The binder covers a patch of shikimate kinase from Hyphomicrobiales made up of an exposed loop, the helices on either side of it, and a neighbouring acidic stretch.

Target sequence: MENVLIYLVGFAGTGKLTIARALAEATSAKVVDNQWINNPIFGLLDHDRLTPYPEGVWRQIDKVREAVLETVATLGAPHASYIFTHEGFEDDASDRQIYEAIRETAQRRKARFLPVRLLCNEDEIAKRVVSPERALRLKSMDPERSRNAVRNSTVLKPNHENELTLDISDKQPADVVVLILEQVAHCKT

Starting minibinder, 66 residues: MAYYADDPRMSEVIERFNDEYFGDGRNNFQFAEGKRFLRRLLERYLGAEDADRRAREMARSYRYFL

Computed backbone of the complex, before any changes:
């Protein structure tokens, strides 16, 4: 697999990073986790997670993302592949802009682009989100937040010709990797 | 929280949003609805300038937490 960008979008607790790391291990692709992009900025702030961040915090995070995407587009090896993760909501204009920036990065590389929607039912996502591994990554561990996302929201819809939607409630990460790689074989630039 | 302690207009926006949008629950934030509500509060307490941008940034924060 050469010069492929995979975009994994789903709610907190779906297992996006677990799947991304399994894909990376199978393909030598590089993982670009969205929380990893946030954390250089959030790690410098004291925050109660109850009130909005100060004005400009999101702009700084967006600047970090811009630098990462520019590096992928212009400095990454021509044969390199990348796996992006994103907790993306269909009704969130900022999430739409993040998706479009990643899609445009694939276009700039002339890469095959595969957006994958990962769906997980309410009960299963609540179980998965309390994983100790998420705490080590500074991710949400609130099962009620993940239930509310499934109940009241829609995972971002790329509406891309290569798009794959997978319900992974009853699948192991290895099964999901096989399905994604099968779809990559059918993707066009 | 400390970032808004010296900004009484923003403190009022946040307090009004918590009281009027959430009430006694914080488990049902919806981005488009929350952003519209925040925009109206921002216009009321700070004026129309930058209200859309600030509302989007604040809604982005609430979506990230909730």
């Amino acid at each position: 697999m050469e010069n492929v960008l995979i975009y994994l979008v789903g709610f907190a607790g779906t297992g996006k990073l677990t799947i991304a790391r399994a894909l990376a291990e199978a393909t030598s692709a590089k993982v670009v986790d969205n929380q990893w992009i946030n954390n250089p900025i959030f790690g410098l702030l004291d925050h109660d997670r109850l009130t909005p961040y100060p004005e400009g915090v999101w702009r700084q995070i967006d600047k970090v993302r811009e630098a990462v995407l520019e590096t992928v587009a212009t400095l990454g090896a021509p044969h390199a592949s990348y796996i992006f993760t994103h907790e993306g909501f269909e009704d969130d204009a900022s999430d739409r802009q993040i998706y479009e920036a990643i899609r445009e990065t694939a276009q700039r590389r002339k890469a095959r682009f595969l957006p994958v929607r990962l769906l997980c039912n309410e009960d299963e996502i609540a179980k998965r989100v309390v994983s100790p591994e998420r705490a080590l990554r500074l991710k949400s561990m609130d099962p009620e937040r993940s239930r509310n996302a499934v109940r009241n929201s829609t995972v971002l819809k790329p509406n891309h010709e290569n798009e794959l939607t997978l319900d992974i409630s009853d699948k192991q990460p290895a099964d999901v990797v096989v399905l994604i790689l099968e779809q990559v074989a059918h993707c066009k630039t | 929280m400390a970032y808004y302690a010296d900004d009484p207009r923003m403190s009022e926006v946040i307090e009004r949003f918590n009281d009027e949008y959430f009430g006694d629950g914080r488990n049902n934030f919806q981005f488009a609805e929350g952003k519209r509500f925040l925009r109206r509060l921002l216009e009321r307490y700070l004026g129309a300038e930058d209200a859309d941008r600030r509302a989007r940034e604040m809604a982005r924060s609430y979506r990230y937490f909730l």

The target loop, L45 to P54, offers nonpolar side chains and accessible backbone groups, and the acidic stretch spans E87 to D95. The binder meets them mainly with helix 3, helped by its N-terminal loop. All structures and binding effects here are computed predictions, not measurements. Each round modifies the parent sequence, the best design so far.

## Round 1: positions 3, 27 and 64

With Y to D at position 3, N to S at position 27 and Y to H at position 64, predicted target engagement is reduced. In the parent sequence, Y3 touches target D46 and P54, the N27 backbone bonds to target N148, and Y64 sits among target F42, Y53 and W58. The variant cannot be placed reliably, so the cause stays open.

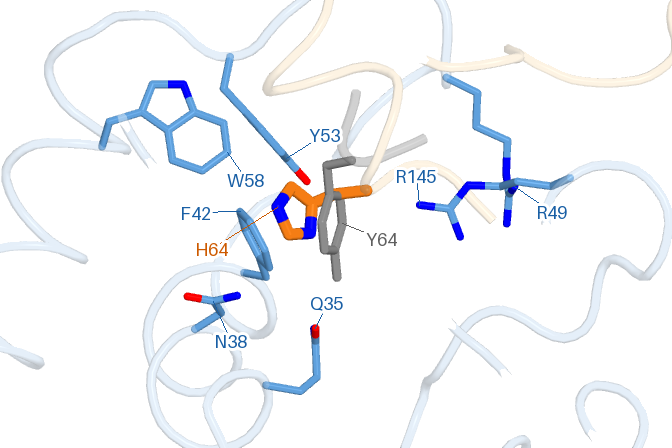
Y to H at position 64 near target F42, Y53 and W58, with the old side chain gray, the new one orange and target residues blue. Dashes in these pictures mark polar contacts in a single prediction; a bond that most other predictions lack is treated as absent in the text.

## Round 2: positions 3 and 42

Y to S at position 3 with L to A at position 42 seems to diminish predicted affinity. No dependable complex emerges. Serine may be too small to replace the ring against target D46 and P54, while binder L42, which has no steady target contact, may support the fold from helix 2.

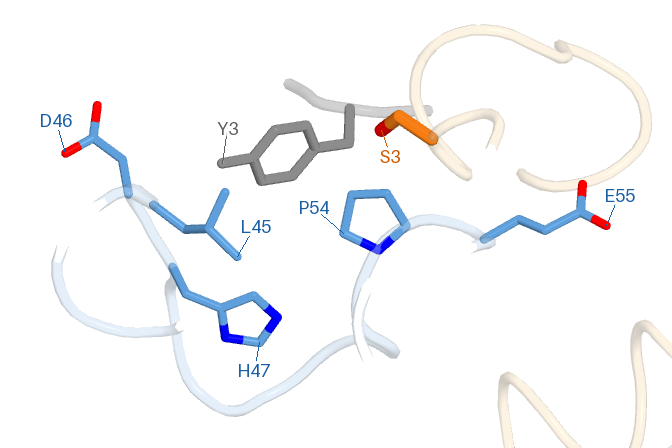
Y to S at position 3, overlaid on the earlier pose, near target D46 and P54.

## Round 3: position 56

With R to Q at position 56 introduced, modelled affinity holds about steady. The helix 3 arginine has no lasting partner, whereas glutamine hydrogen-bonds to target D92 and S94. These added bonds bring no clear benefit, and the parent sequence stays.

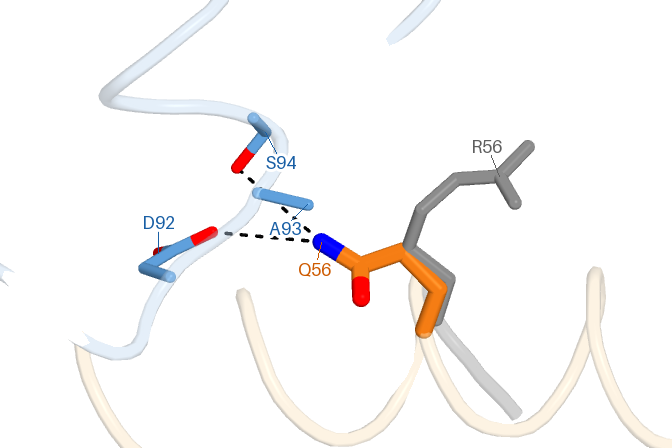
R to Q at position 56 beside target D92, A93 and S94.

## Round 4: position 64

In this model, Y to I at position 64 appears to leave the binder far worse at binding. Tyrosine hydrogen-bonds to target Q35 and nestles against target F42, Y53 and W58. The variant's placement is uncertain, but a short, branched side chain plausibly fits this aromatic cluster less well than a flat ring.

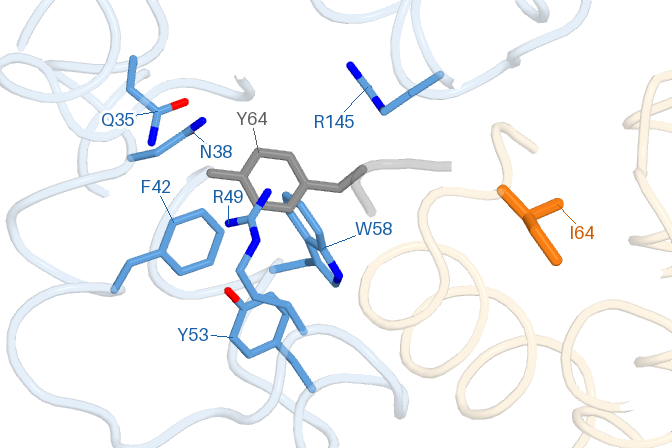
Y to I at position 64, overlaid on the earlier pose, near target Q35, F42, Y53 and W58.

## Round 5: positions 3 and 62

For this binder, Y to F at both positions 3 and 62 is predicted to hinder binding severely. Binder Y3 hydrogen-bonds to the backbone of target D46, and binder Y62 rests on target P52. Only hydroxyls are removed, suggesting that at least one matters, though there is no trustworthy structure to show which.

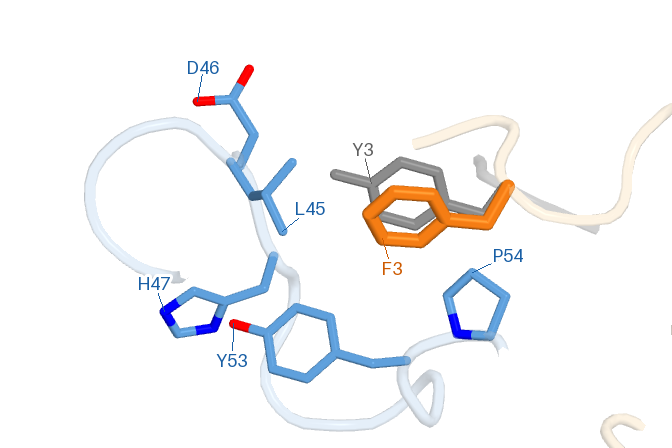
Y to F at position 3 near target D46 and P54.

## Round 6: positions 1, 4 and 61

Combining M to N at position 1, Y to A at position 4 and S to I at position 61 is expected to strongly disfavor complex formation. Binder M1 only grazes the target, but binder Y4 and S61 both hydrogen-bond to its loop backbone. Alanine and isoleucine lack hydroxyls, and isoleucine may crowd target P52, though the new arrangement is unresolved.

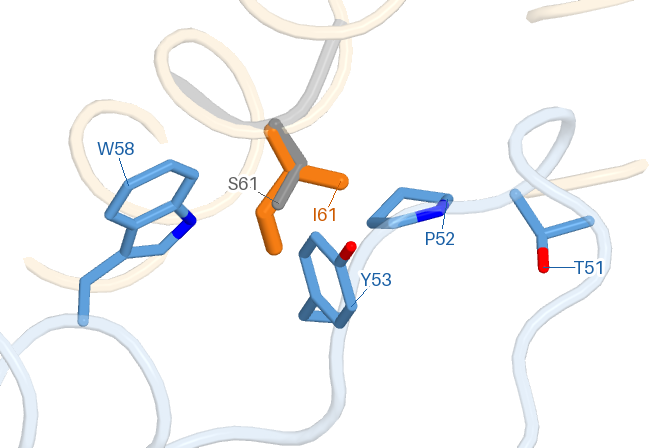
S to I at position 61, overlaid on the earlier pose, near target P52, Y53 and W58.

## Round 7: positions 25 and 26

With G to D at position 25 and R to P at position 26, predicted engagement improves. Position 25 makes no steady contact before or after. Binder R26 brushes target L50, whereas P26 accepts a backbone hydrogen bond from target R145, and binder N18 now engages target L50. The pair may stiffen this binder loop, and both substitutions are carried forward.

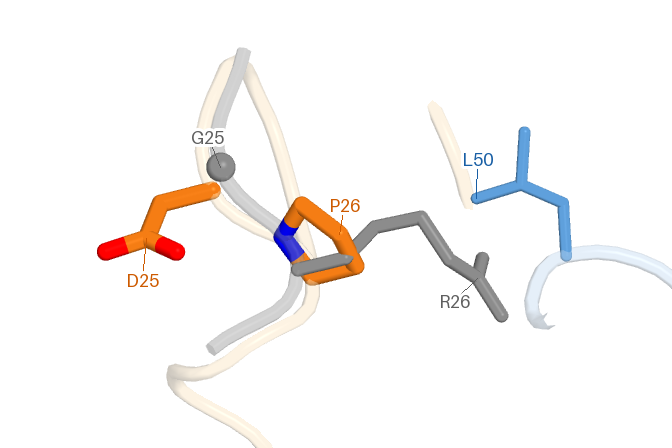
G to D at position 25 and R to P at position 26 near target L50, with the old binder overlaid on the new pose.

## Round 8: positions 29, 61 and 62

F to Y at position 29, S to T at position 61 and Y to L at position 62 together seem to diminish modelled affinity sharply. Binder F29 is peripheral, while binder S61 and Y62 flank target P52 and bond to the loop backbone. Threonine adds bulk and leucine lacks both ring and hydroxyl, but without a reliable complex neither can be singled out.

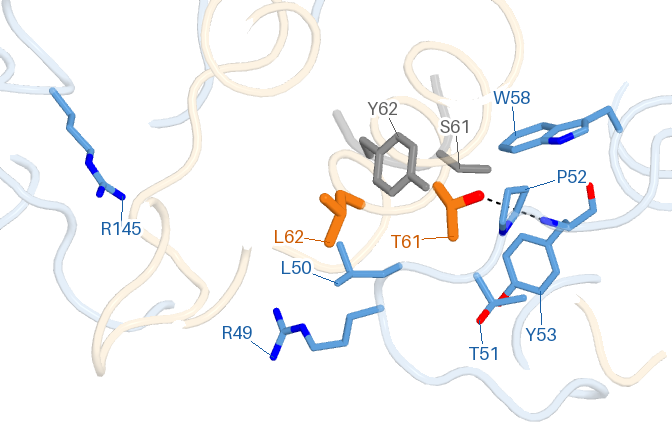
S to T at position 61 and Y to L at position 62 near target L50, P52 and Y53.

## Round 9: position 57

With E to R at position 57 introduced, predicted affinity rises. Both residues lie against target W58 and bond to it through their backbone, so direct contacts do not explain the gain. A positive charge may better suit the acidic surroundings, including target E55 and D62. R57 joins the parent sequence.

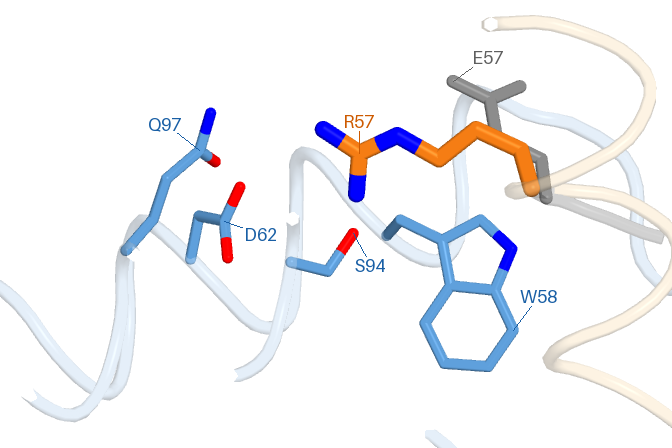
E to R at position 57 near target W58 and D62.

## Round 10: positions 22, 56 and 64

In this model, F to L at position 22, R to Q at position 56 and Y to H at position 64 appear to leave the binder better at binding. Binder L22 largely withdraws from target L50, and binder Q56 trades packing for a hydrogen bond to target D92, keeping one to S94. The ring at position 64 stays on target F42 and exchanges W58 for Y53.

All three are kept, with no individual credit. Histidine is evidently tolerated here, so the loss in round 1 may reflect the accompanying substitutions or the earlier background.

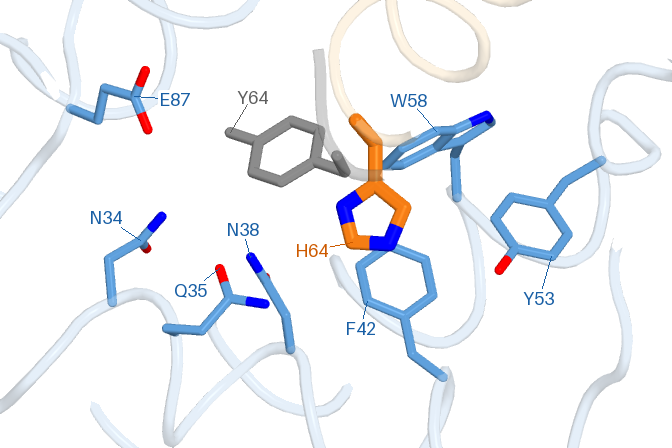
Y to H at position 64 among target F42, Y53 and W58.

## Round 11: positions 22 and 63

L to F at position 22 with R to K at position 63 hinders predicted binding. Phenylalanine regains its contact with target L50. Lysine keeps the salt bridges to target D92 and D95 but loses arginine's hydrogen bond to the target E87 backbone. Charge alone may be insufficient here, although position 22 could also contribute.

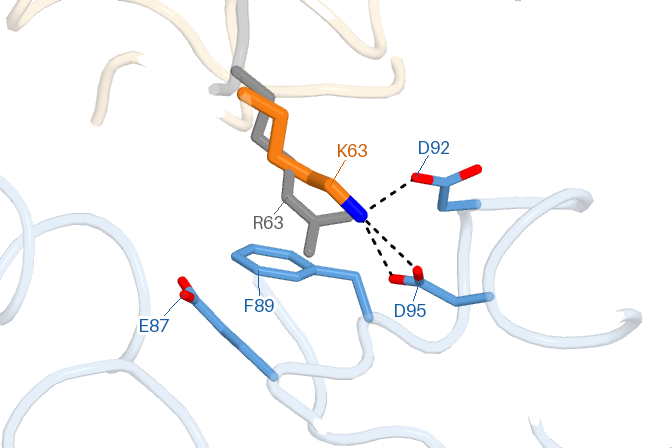
R to K at position 63 near target E87, F89, D92 and D95.

## Round 12: positions 18 and 22

N to H at position 18 with L to M at position 22 likely disfavors complex formation, by a large computed margin. In helix 1, histidine preserves asparagine's contacts with target L50, and methionine adds packing there. Hydrogen bonds from binder M1 to target T51 and from binder N27 to target R49 disappear, but the contacts do not readily explain so large a drop.

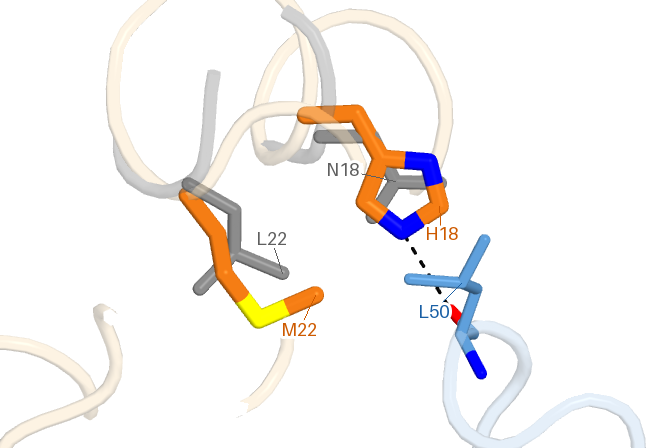
N to H at position 18 and L to M at position 22 near target L50, with the old binder overlaid on the new pose.

## Round 13: position 65

With F to N at position 65, predicted engagement is reduced relative to the parent sequence. Phenylalanine lies against target H47, R49, T51, P52 and Y53. Asparagine bonds to the backbone of target D48 and T51 but retains packing only with R49, and the new bonds apparently do not repay the lost nonpolar surface.

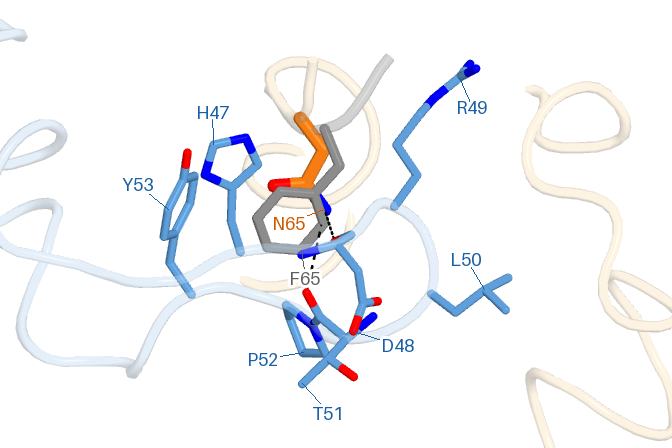
F to N at position 65 beside the target loop from H47 to Y53.

## Round 14: positions 58 and 63

M to F at position 58 with R to H at position 63 seems to lower computed affinity. Either residue at position 58 touches target P52. Histidine reaches target E87 but gives up target F89 and the salt bridges to D92 and D95. This shorter, mostly neutral side chain is the likelier cause, though it is not tested alone.

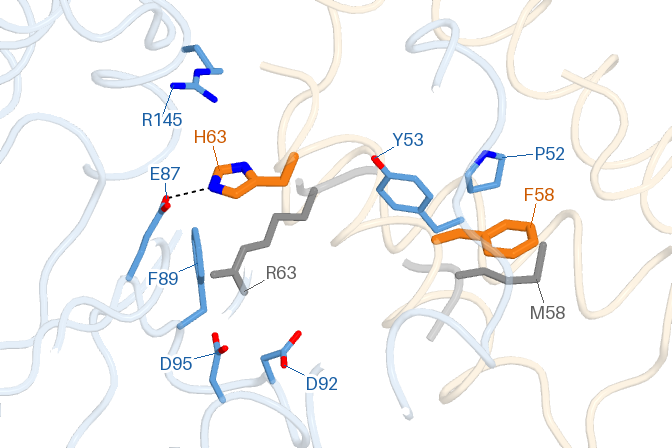
M to F at position 58 and R to H at position 63 near target P52, E87, D92 and D95.

## Round 15: positions 26, 62 and 65

With P to D at position 26, Y to F at position 62 and F to Q at position 65 introduced, modelled affinity falls. Aspartate swaps proline's packing for a salt bridge to target R49, and binder F62 loses the bond to the target L50 backbone. Glutamine bonds to the target loop but no longer packs against its R49 or T51. Again, new polar contacts seem not to cover the losses.

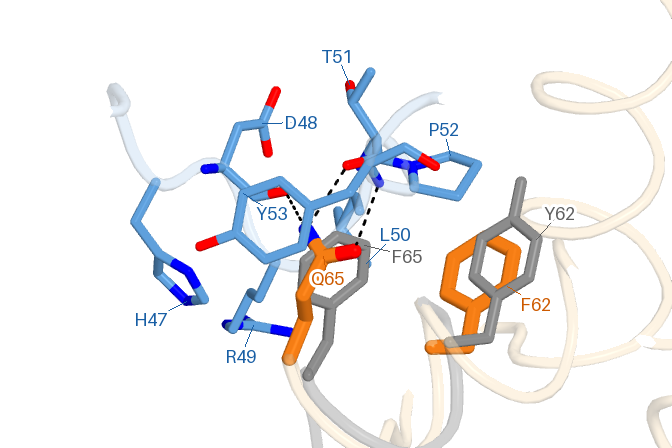
Y to F at position 62 and F to Q at position 65 beside target H47 to Y53.

## Round 16: position 65

In this model, F to E at position 65 appears to leave the binder much worse at binding. Glutamate abandons the loop that phenylalanine rests against and only skims target Q35 and N38. Burying a negative charge near target D48 and the loop's carbonyls is probably costly.

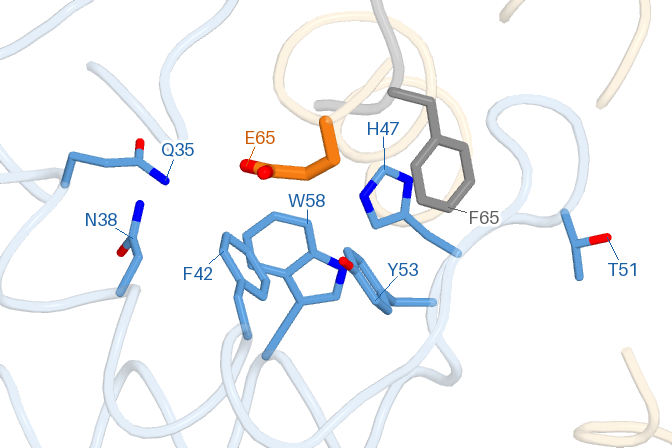
F to E at position 65 near target Q35, N38, H47 and Y53.

## What the target favors

The best design comes from round 10 and is predicted to bind far better than the start. It carries D25 and P26 from round 7, R57 from round 9, and L22, Q56 and H64 from round 10.

Final sequence: MAYYADDPRMSEVIERFNDEYLGDDPNNFQFAEGKRFLRRLLERYLGAEDADRRAQRMARSYRHFL

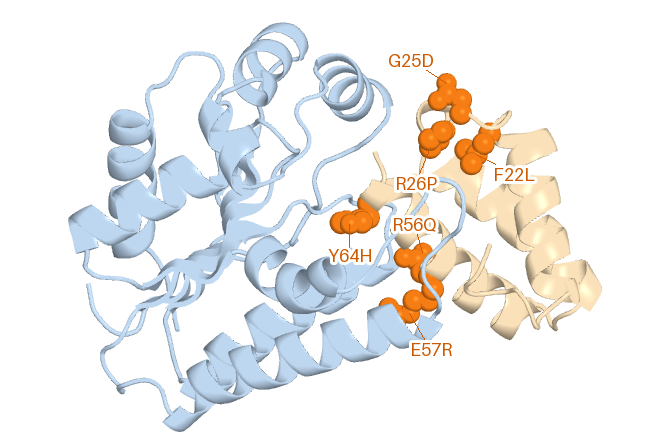
The final complex, with the target pale blue, the binder pale orange and side chains that differ from the start as orange spheres.

The predictions favor a helix 3 that covers the target loop while bonding to its backbone, with a small serine at position 61, tyrosine at 62 and a nonpolar ring at 65. They prefer a flat ring, tyrosine or histidine, at 64 against the target's aromatic cluster, arginine at 63 facing the acidic stretch, and arginine over glutamate at 57. Binder Y3, Y4, N18 and the D25 and P26 pair appear to support this arrangement, although they, like positions 61 to 63, are tested only in combinations.

The predictions argue against polar and especially acidic residues at position 65, isoleucine at 64, and stripping the hydroxyls that reach the target backbone. Extra hydrogen bonds are not favored when they come at the expense of close packing on the loop.